Client: A methionine sits on a helix in this site, among tyrosines. What protein is it part of, and what faces it?

The target sequence is MSEEASRELFTPVLKEHLNDFSSSNVIFVGKVKSNDGRTLTLTDSNEDEVSITDFNGDSNITGFVEIRGVSSSDSSIEFKDITQYNSDFNLNQYEDMLKYGHKMNKDCLLP

The starting nanobody is QVQLQESGGGLVQPGGSLRLSCAASGTDLSSSLMGWYRQAPGKERELVASILSPDYIYYAESVEGRFTISRDNVKNTLYLQMNSLKPEDTAMYYCRDLSRNSWGQGTQVTVSS

A model of the two together, with the target as the first chain:
Amino acid sequence: MSEEASRELFTPVLKEHLNDFSSSNVIFVGKVKSNDGRTLTLTDSNEDEVSITDFNGDSNITGFVEIRGVSSSDSSIEFKDITQYNSDFNLNQYEDMLKYGHKMNKDCLLP
Amino acid sequence: QVQLQESGGGLVQPGGSLRLSCAASGTDLSSSLMGWYRQAPGKERELVASILSPDYIYYAESVEGRFTISRDNVKNTLYLQMNSLKPEDTAMYYCRDLSRNSWGQGTQVTVSS
Repeated sequence: MSEEASRELFTPVLKEHLNDFSSSNVIFVGKVKSNDGRTLTLTDSNEDEVSITDFNGDSNITGFVEIRGVSSSDSSIEFKDITQYNSDFNLNQYEDMLKYGHKMNKDCLLP
Repeated sequence: QVQLQESGGGLVQPGGSLRLSCAASGTDLSSSLMGWYRQAPGKERELVASILSPDYIYYAESVEGRFTISRDNVKNTLYLQMNSLKPEDTAMYYCRDLSRNSWGQGTQVTVSS
């Protein structure tokens, strides 16, 4: 009973969905552009930027990463967790899968 | 609580096949973005395959054409059929419910001559 209340649910999103999920838990995957120690900047496949605020992970992070956090604007996410992906990750194909999922059946991607 | 249990790993020769299974409880696989990940010692975790529906599937380039992800909604089980296995496929394989960040314990796949 209390276990259900404590379990956070995260929705995979593209940058274009961030504003629709404001204050909600999201998963964003992108390529690391820069890290100034407090803000991790990622790009999507269109090279548009998403800022990960309150970042406290490894300062040497590069490549493709999966970010879990709280959407805070149309281009920013408050950091909660990070998972590193390998260099062979196909961001375009992953984004295409999510784009279609959000368009055709949002209930499969939403709690 | 979501619980994921992988099985089907083992030792196999190059060119061989294995089928991994992931039995799920506490979640309905048909309503979740599910995936298989792998990690070899000293390497970064790799998304191998994920499935939103039978028509919307991701495969890593290194496995496309050789691996097939599927699910059985009656058994609430996710599968990874692995054909034409190579030594480079050696890793611990994990099932994951992406939305809930739930991971299985992993099943070891070792491809060696």

Consultant: The target is replication factor A protein 3 from Euplotes crassus. Its Met97 meets the binder's Leu33 in CDR1 and Tyr58 in CDR2, while CDR3 reaches the target's Glu66 and Arg68 on a strand. Numbering is sequential along each chain, without an antibody scheme. All structures and shifts in binding here are computed, not measured.

Client: What about changing the binder's aspartate 28 to isoleucine, proline 54 to valine and leucine 98 to phenylalanine?

Consultant: Only Leu98 has a steady contact, a backbone hydrogen bond to target Arg68. Predicted affinity is about the same, so the starting design remains the current lead. Phe98 keeps that bond, which needs no particular side chain, and the other two still make no lasting contact.

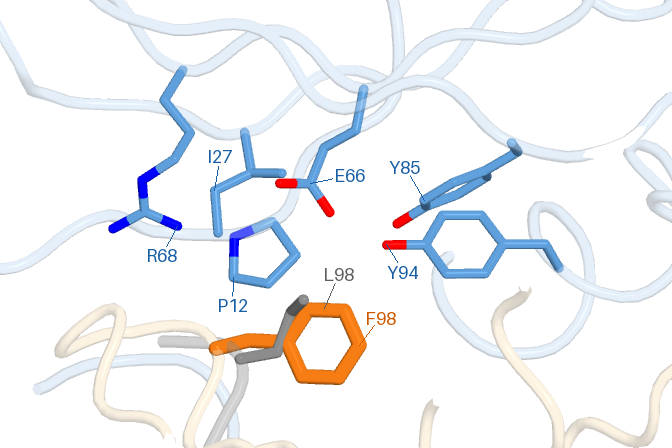
Leucine 98 to phenylalanine, with the old side chain gray, the new one orange, and target residues, including Glu66 and Arg68, blue. Throughout, dashed lines are the polar contacts of just the one model drawn; the text follows the consensus of the predictions, so the two can differ.

Client: And arginine 100 to asparagine?

Consultant: Arg100, in CDR3, rests against target Leu9. The mutant is less likely to bind, by the model, and has no reliable placement. Asparagine may be too short to cover that leucine.

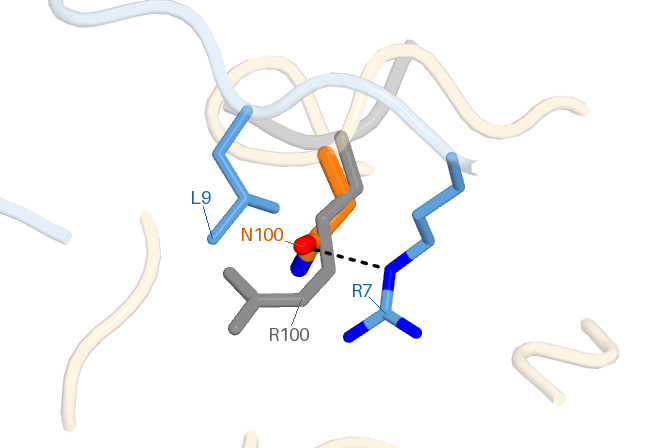
Arginine 100 to asparagine, with target Arg7 and Leu9.

Client: Tyrosine 59 to tryptophan?

Consultant: Tyr59, in CDR2, grazes target Gln93. The mutant scores level with the current lead and is not kept. The binder sits differently, with Trp59 brushing target Tyr100, so neither ring seems to contribute much.

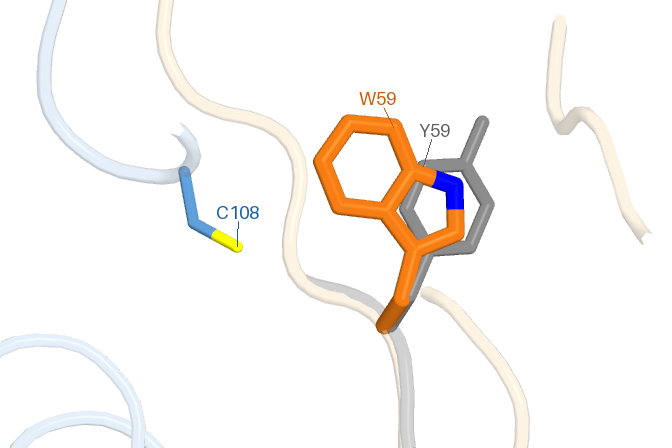
Tyrosine 59 to tryptophan, with the old binder overlaid on the new pose and target Cys108 drawn.

Client: How about tyrosine 58 to asparagine, tyrosine 59 to histidine and serine 99 to tyrosine together?

Consultant: Tyr58 lies against target Phe89, Asn90, Gln93, Tyr94 and Met97, and hydrogen-bonds to Asn90's backbone. Tyr59 skims target Gln93, and Ser99 pairs backbone to backbone with target Phe10. The combination is predicted to impair binding, and no dependable structure emerges. Losing Tyr58's ring is a plausible cause, but the changes cannot be separated.

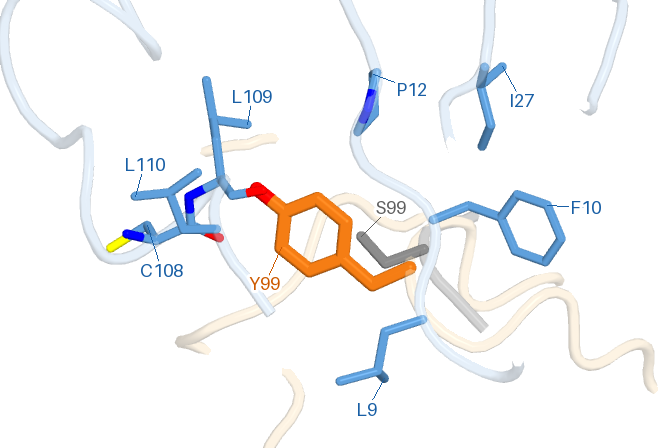
Serine 99 to tyrosine, with target residues including Phe10, Pro12 and Leu109.

Client: Serine 31 to arginine, arginine 100 to tryptophan and asparagine 101 to aspartate?

Consultant: Ser31, in CDR1, lightly touches target Asp107 and Cys108, while Arg100 and Asn101 lean on target Leu9 and Arg68 respectively. Predicted affinity increases, and this becomes the current lead. Trp100 spreads across target Arg7, Glu8 and Leu9. Asp101 adds a salt bridge to target Arg68, despite the target's nearby Asp81, and Arg31 stays peripheral. Broader packing and charge pairing may both help, though neither is isolated.

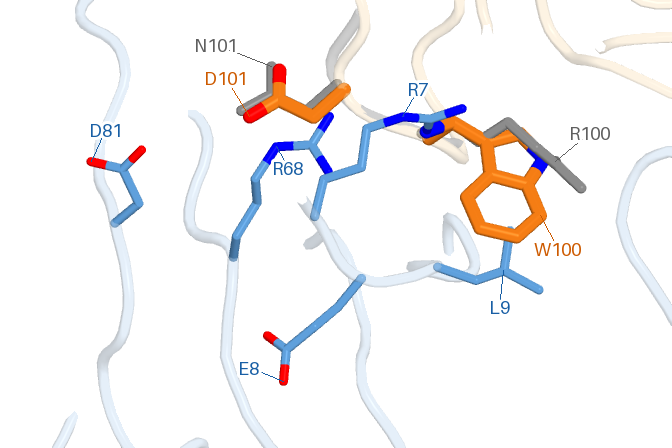
Arginine 100 to tryptophan and asparagine 101 to aspartate, with target Arg7, Glu8, Leu9, Arg68 and Asp81.

Client: What does serine 32 to alanine do?

Consultant: Ser32, in CDR1, just reaches target Cys108. The mutant scores below the current lead. Ala32 keeps that faint contact, binder Ile57 gains a backbone hydrogen bond to target Gln93, and Trp100 loses target Glu8. These shifts do not clearly explain the result.

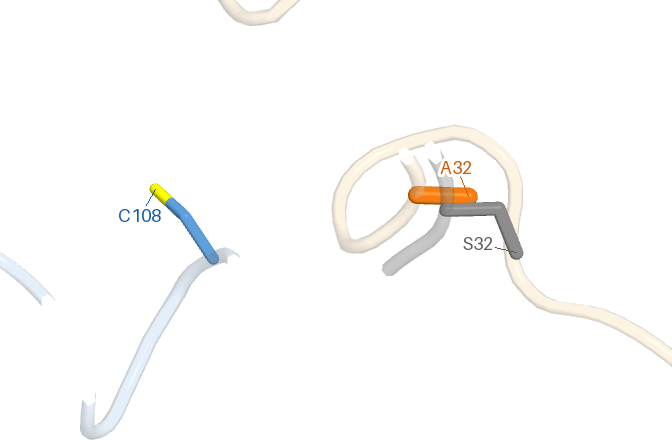
Serine 32 to alanine, with target Cys108.

Client: Leucine 52 to isoleucine?

Consultant: Leu52, in CDR2, nestles against target Met97, Cys108 and Leu109. Predicted affinity holds steady, and leucine stays. Ile52 trades target Cys108 for Gly101, while Trp100 slips off target Arg7 and Glu8. The similar hydrophobic side chains appear interchangeable here.

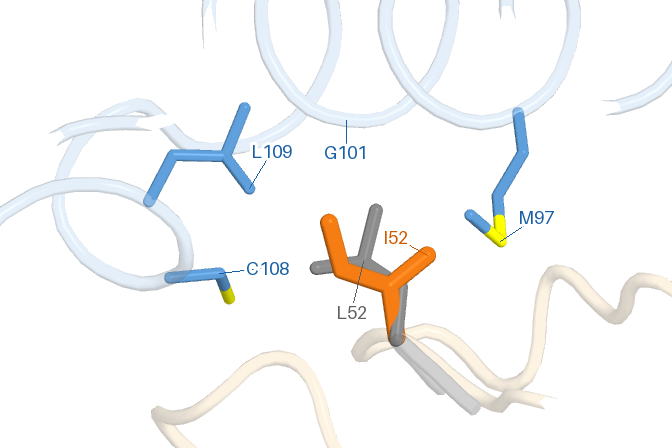
Leucine 52 to isoleucine, with target Met97, Gly101, Cys108 and Leu109.

Client: Take tyrosine 58 to glutamine, leucine 98 to tryptophan and aspartate 101 to glutamine.

Consultant: Tyr58 covers the target patch around Tyr94, and binder Leu98 and Asp101 both hold target Arg68. By the model, this mutant is far less likely to bind, and it cannot be placed with confidence. Removing an aromatic ring and a salt bridge together probably costs a lot, though the bulky tryptophan could also contribute.

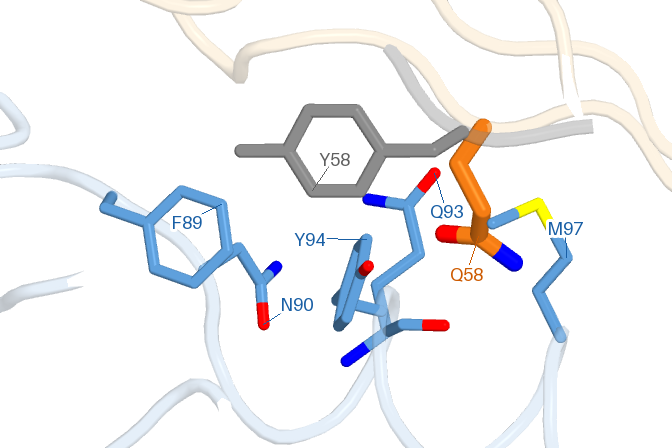
Tyrosine 58 to glutamine, overlaid on the earlier pose, with target Phe89, Asn90, Gln93, Tyr94 and Met97.

Client: And arginine 96 to leucine?

Consultant: Arg96, in CDR3, forms a salt bridge with target Glu66, close to the like-charged target Arg68. Predicted affinity decreases sharply, leaving no trustworthy arrangement. Leucine cannot pair with glutamate, which suggests the bridge outweighs any repulsion.

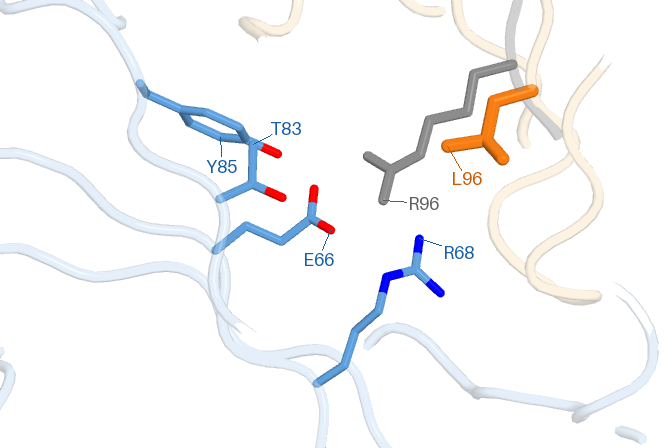
Arginine 96 to leucine, with target Glu66, Arg68, Thr83 and Tyr85.

Client: Aspartate 101 to tryptophan?

Consultant: Asp101 pairs with target Arg68. The change is predicted to impair binding severely, and the binder's position becomes uncertain. The likely cause is lost charge pairing, added bulk, or both.

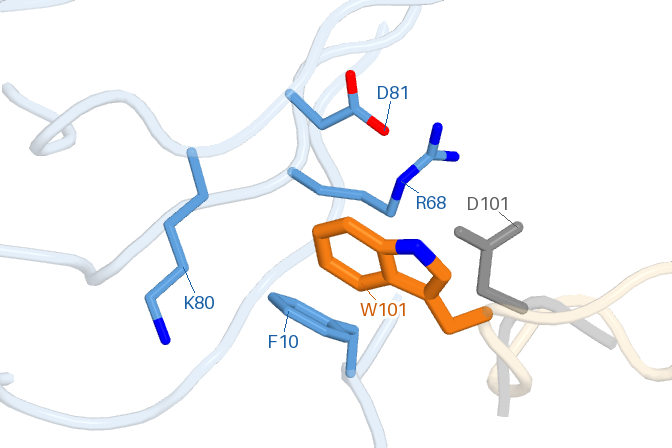
Aspartate 101 to tryptophan, with target Phe10, Arg68, Lys80 and Asp81.

Client: What of serine 30 to aspartate, serine 50 to aspartate and tyrosine 58 to arginine?

Consultant: Ser30 grazes target Cys108, Ser50 grazes target Met97, and Tyr58 has its broad patch. The mutant scores below the current lead. Asp30 has no steady contact, Asp50 hardly meets Met97, and Arg58 keeps much of the packing but loses target Asn90. Binder Leu33 loses its packing and Tyr37 its hydrogen bond to target Tyr85, although binder Tyr56 and Leu98 gain target Met97 and Ile27 respectively. Charges may suit this largely nonpolar surface poorly, but no single change can be blamed.

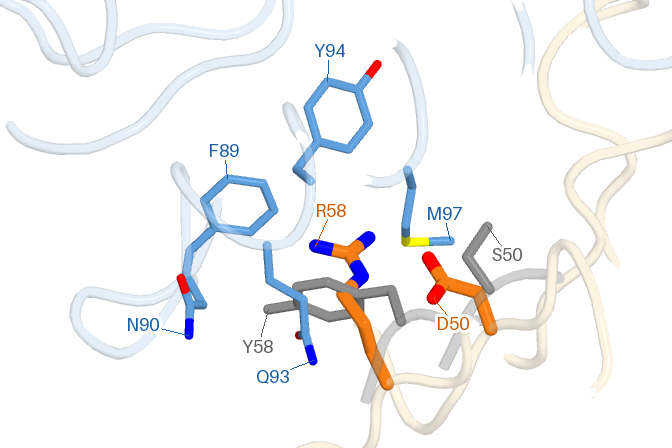
Tyrosine 58 to arginine and serine 50 to aspartate, with target Phe89, Asn90, Gln93, Tyr94 and Met97.

Client: Serine 50 to lysine?

Consultant: Ser50, in CDR2, makes only glancing contact with target Met97. This mutant scores far below the current lead, with no credible complex. Lysine would plausibly bury a charge beside the methionine.

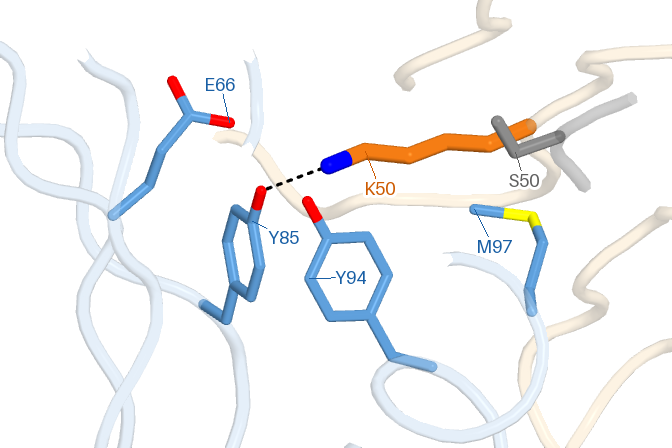
Serine 50 to lysine, with target Glu66, Tyr85, Tyr94 and Met97.

Client: How does leucine 52 to arginine fare?

Consultant: Leu52 contacts target Met97, Cys108 and Leu109. The mutant is about as likely to bind, by the model, and is not carried forward. Arg52 lies along target Met97, Gly101 and Leu110 and hydrogen-bonds to the backbone of the target's Leu98, while Trp100 loses target Arg7. Arginine's long stem may stand in for leucine while its tip finds a polar partner.

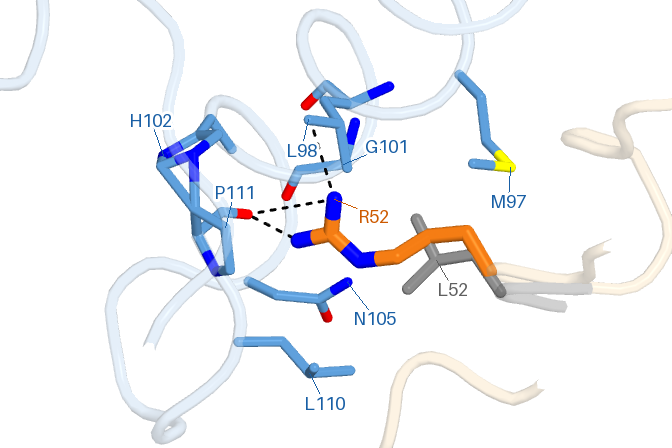
Leucine 52 to arginine, with target residues including Met97, Leu98, Gly101 and Leu110.

Client: Serine 32 to isoleucine?

Consultant: Ser32 brushes target Cys108. Predicted affinity decreases, and there is no reliable structure to inspect. Since alanine also scores lower, the small polar serine may support the loop's shape.

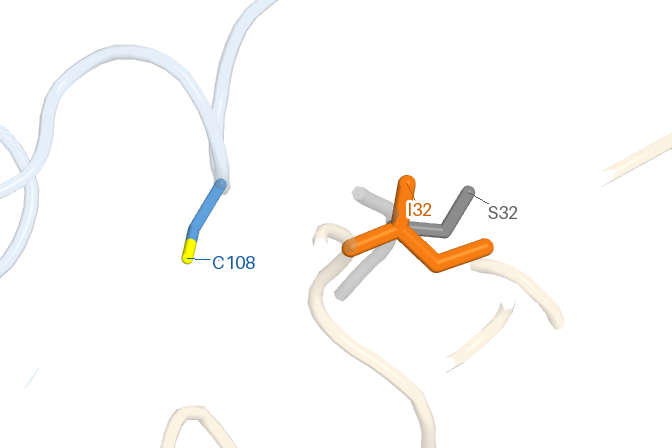
Serine 32 to isoleucine, with target Cys108.

Client: Consider serine 30 to threonine, leucine 33 to phenylalanine and arginine 96 to serine.

Consultant: Ser30 skims target Cys108, Leu33 presses on target Pro12 and Met97, and Arg96 bridges to target Glu66. The set is predicted to impair binding greatly, and no placement is convincing. Losing the bridge could be enough, so this says little about the other changes.

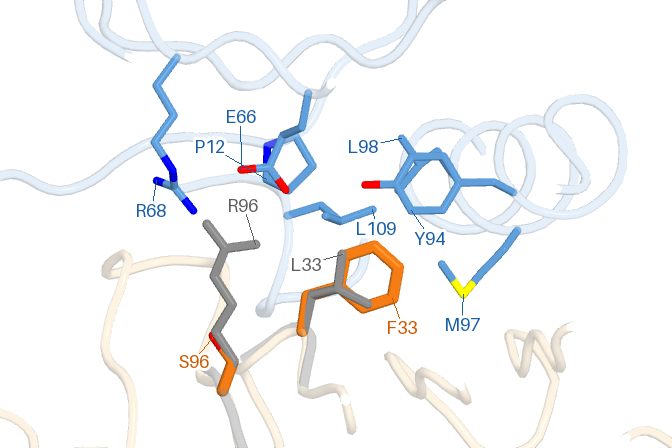
Leucine 33 to phenylalanine and arginine 96 to serine, overlaid on the earlier pose, with target residues including Pro12, Glu66 and Met97.

Client: Arginine 96 to lysine?

Consultant: Arg96's partner is again target Glu66. The mutant is much less likely to bind, by the model, and its geometry is unresolved. Positive charge alone seems insufficient; arginine's reach and flat, forked tip probably matter.

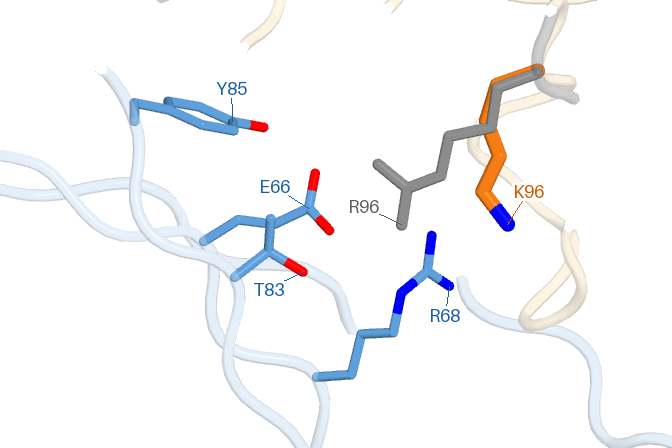
Arginine 96 to lysine, with target Glu66, Arg68, Thr83 and Tyr85.

Client: And leucine 33 to isoleucine, isoleucine 57 to leucine and serine 99 to tryptophan?

Consultant: Leu33 meets target Pro12 and Met97, Ile57 grazes target Gln93 and Met97, and Ser99 bonds to target Phe10's backbone. Predicted affinity decreases. Ile33 keeps only Met97, Leu57 gains a backbone hydrogen bond to Gln93, and Trp99 rests on target Pro12 and Leu109 without the Phe10 bond. Binder Leu52 and Trp100 lose target Leu109 and Glu8 respectively. The new ring may displace its neighbours, though its effect is not isolated.

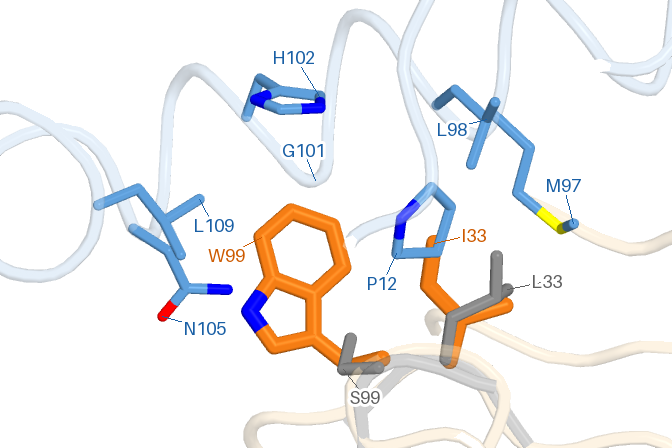
Serine 99 to tryptophan and leucine 33 to isoleucine, with the old binder overlaid on the new pose and target residues including Pro12, Met97 and Leu109.

Client: Serine 50 to leucine?

Consultant: Ser50 scarcely reaches target Met97. Predicted affinity increases greatly, making this the current lead. Leu50 packs against target Tyr94 and Met97. Elsewhere, binder Tyr56 gains target Met104, and binder Glu44 loses target Gln84. Leucine probably fills a hydrophobic gap that serine leaves open and charged side chains suit poorly.

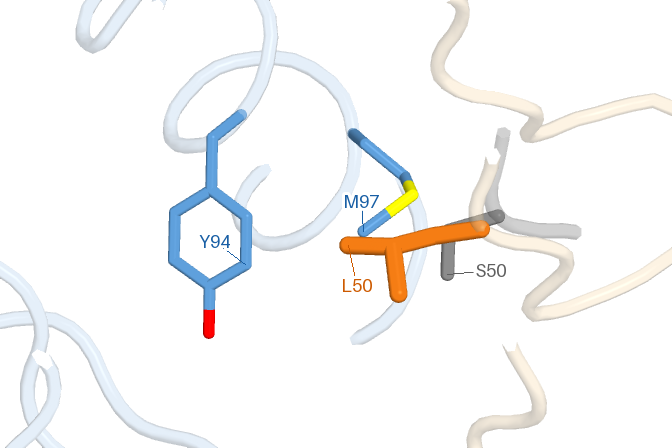
Serine 50 to leucine, with target Tyr94 and Met97.

Client: Tyrosine 56 to leucine?

Consultant: Tyr56, in CDR2, lies against target Tyr100 and Met104. The change is predicted to improve binding and is kept. Leu56 retains Tyr100 and contacts target Lys106 instead of Met104. The smaller side chain may fit more easily, though the contacts alone do not settle why.

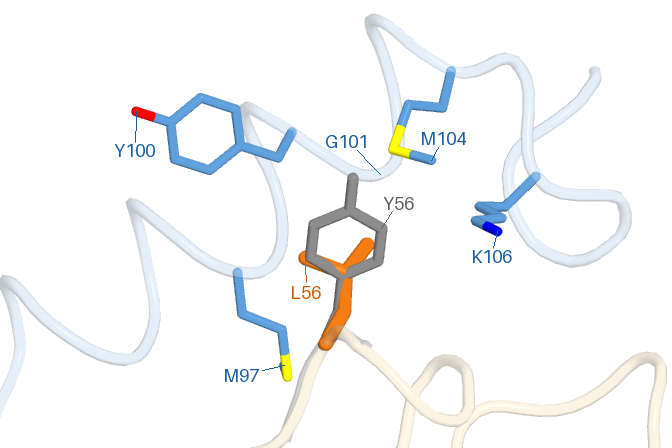
Tyrosine 56 to leucine, with target residues including Tyr100, Met104 and Lys106.

Client: Which design is best overall?

Consultant: That one, which scores far above the start and has a confidently modelled interface. It carries serine 31 to arginine, serine 50 to leucine, tyrosine 56 to leucine, arginine 100 to tryptophan and asparagine 101 to aspartate.

Its sequence is QVQLQESGGGLVQPGGSLRLSCAASGTDLSRSLMGWYRQAPGKERELVALILSPDLIYYAESVEGRFTISRDNVKNTLYLQMNSLKPEDTAMYYCRDLSWDSWGQGTQVTVSS

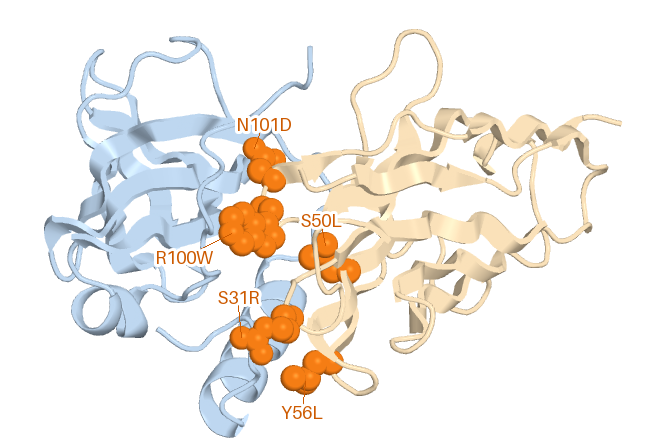
The final complex, with the target pale blue, the binder pale orange and the changed side chains as orange spheres.

Client: So what does this target want from a binder?

Consultant: The predictions favor hydrophobic cover for the target helix bearing Tyr94, Met97 and Tyr100. That means leucine at binder position 50 above all, and at 56. Binder Leu33 and Tyr58 also pack there, although they are only ever changed alongside other positions. Position 52 is more tolerant, accepting leucine, isoleucine or arginine.

At the target's charged strand, they favor binder Arg96 against Glu66 and binder Asp101 against Arg68. Beside these, binder positions 98 and 99 supply backbone hydrogen bonds, and a large side chain such as Trp100 covers the target loop from Arg7 to Leu9. Binder Arg31 pairs with target Asp107 in the final model, though its separate value is unknown.

The predictions argue against replacing the binder's Arg96, even with lysine, trading Asp101 for a bulky neutral residue, putting a charge at position 50, shortening position 100 to asparagine, or making Ser32 nonpolar.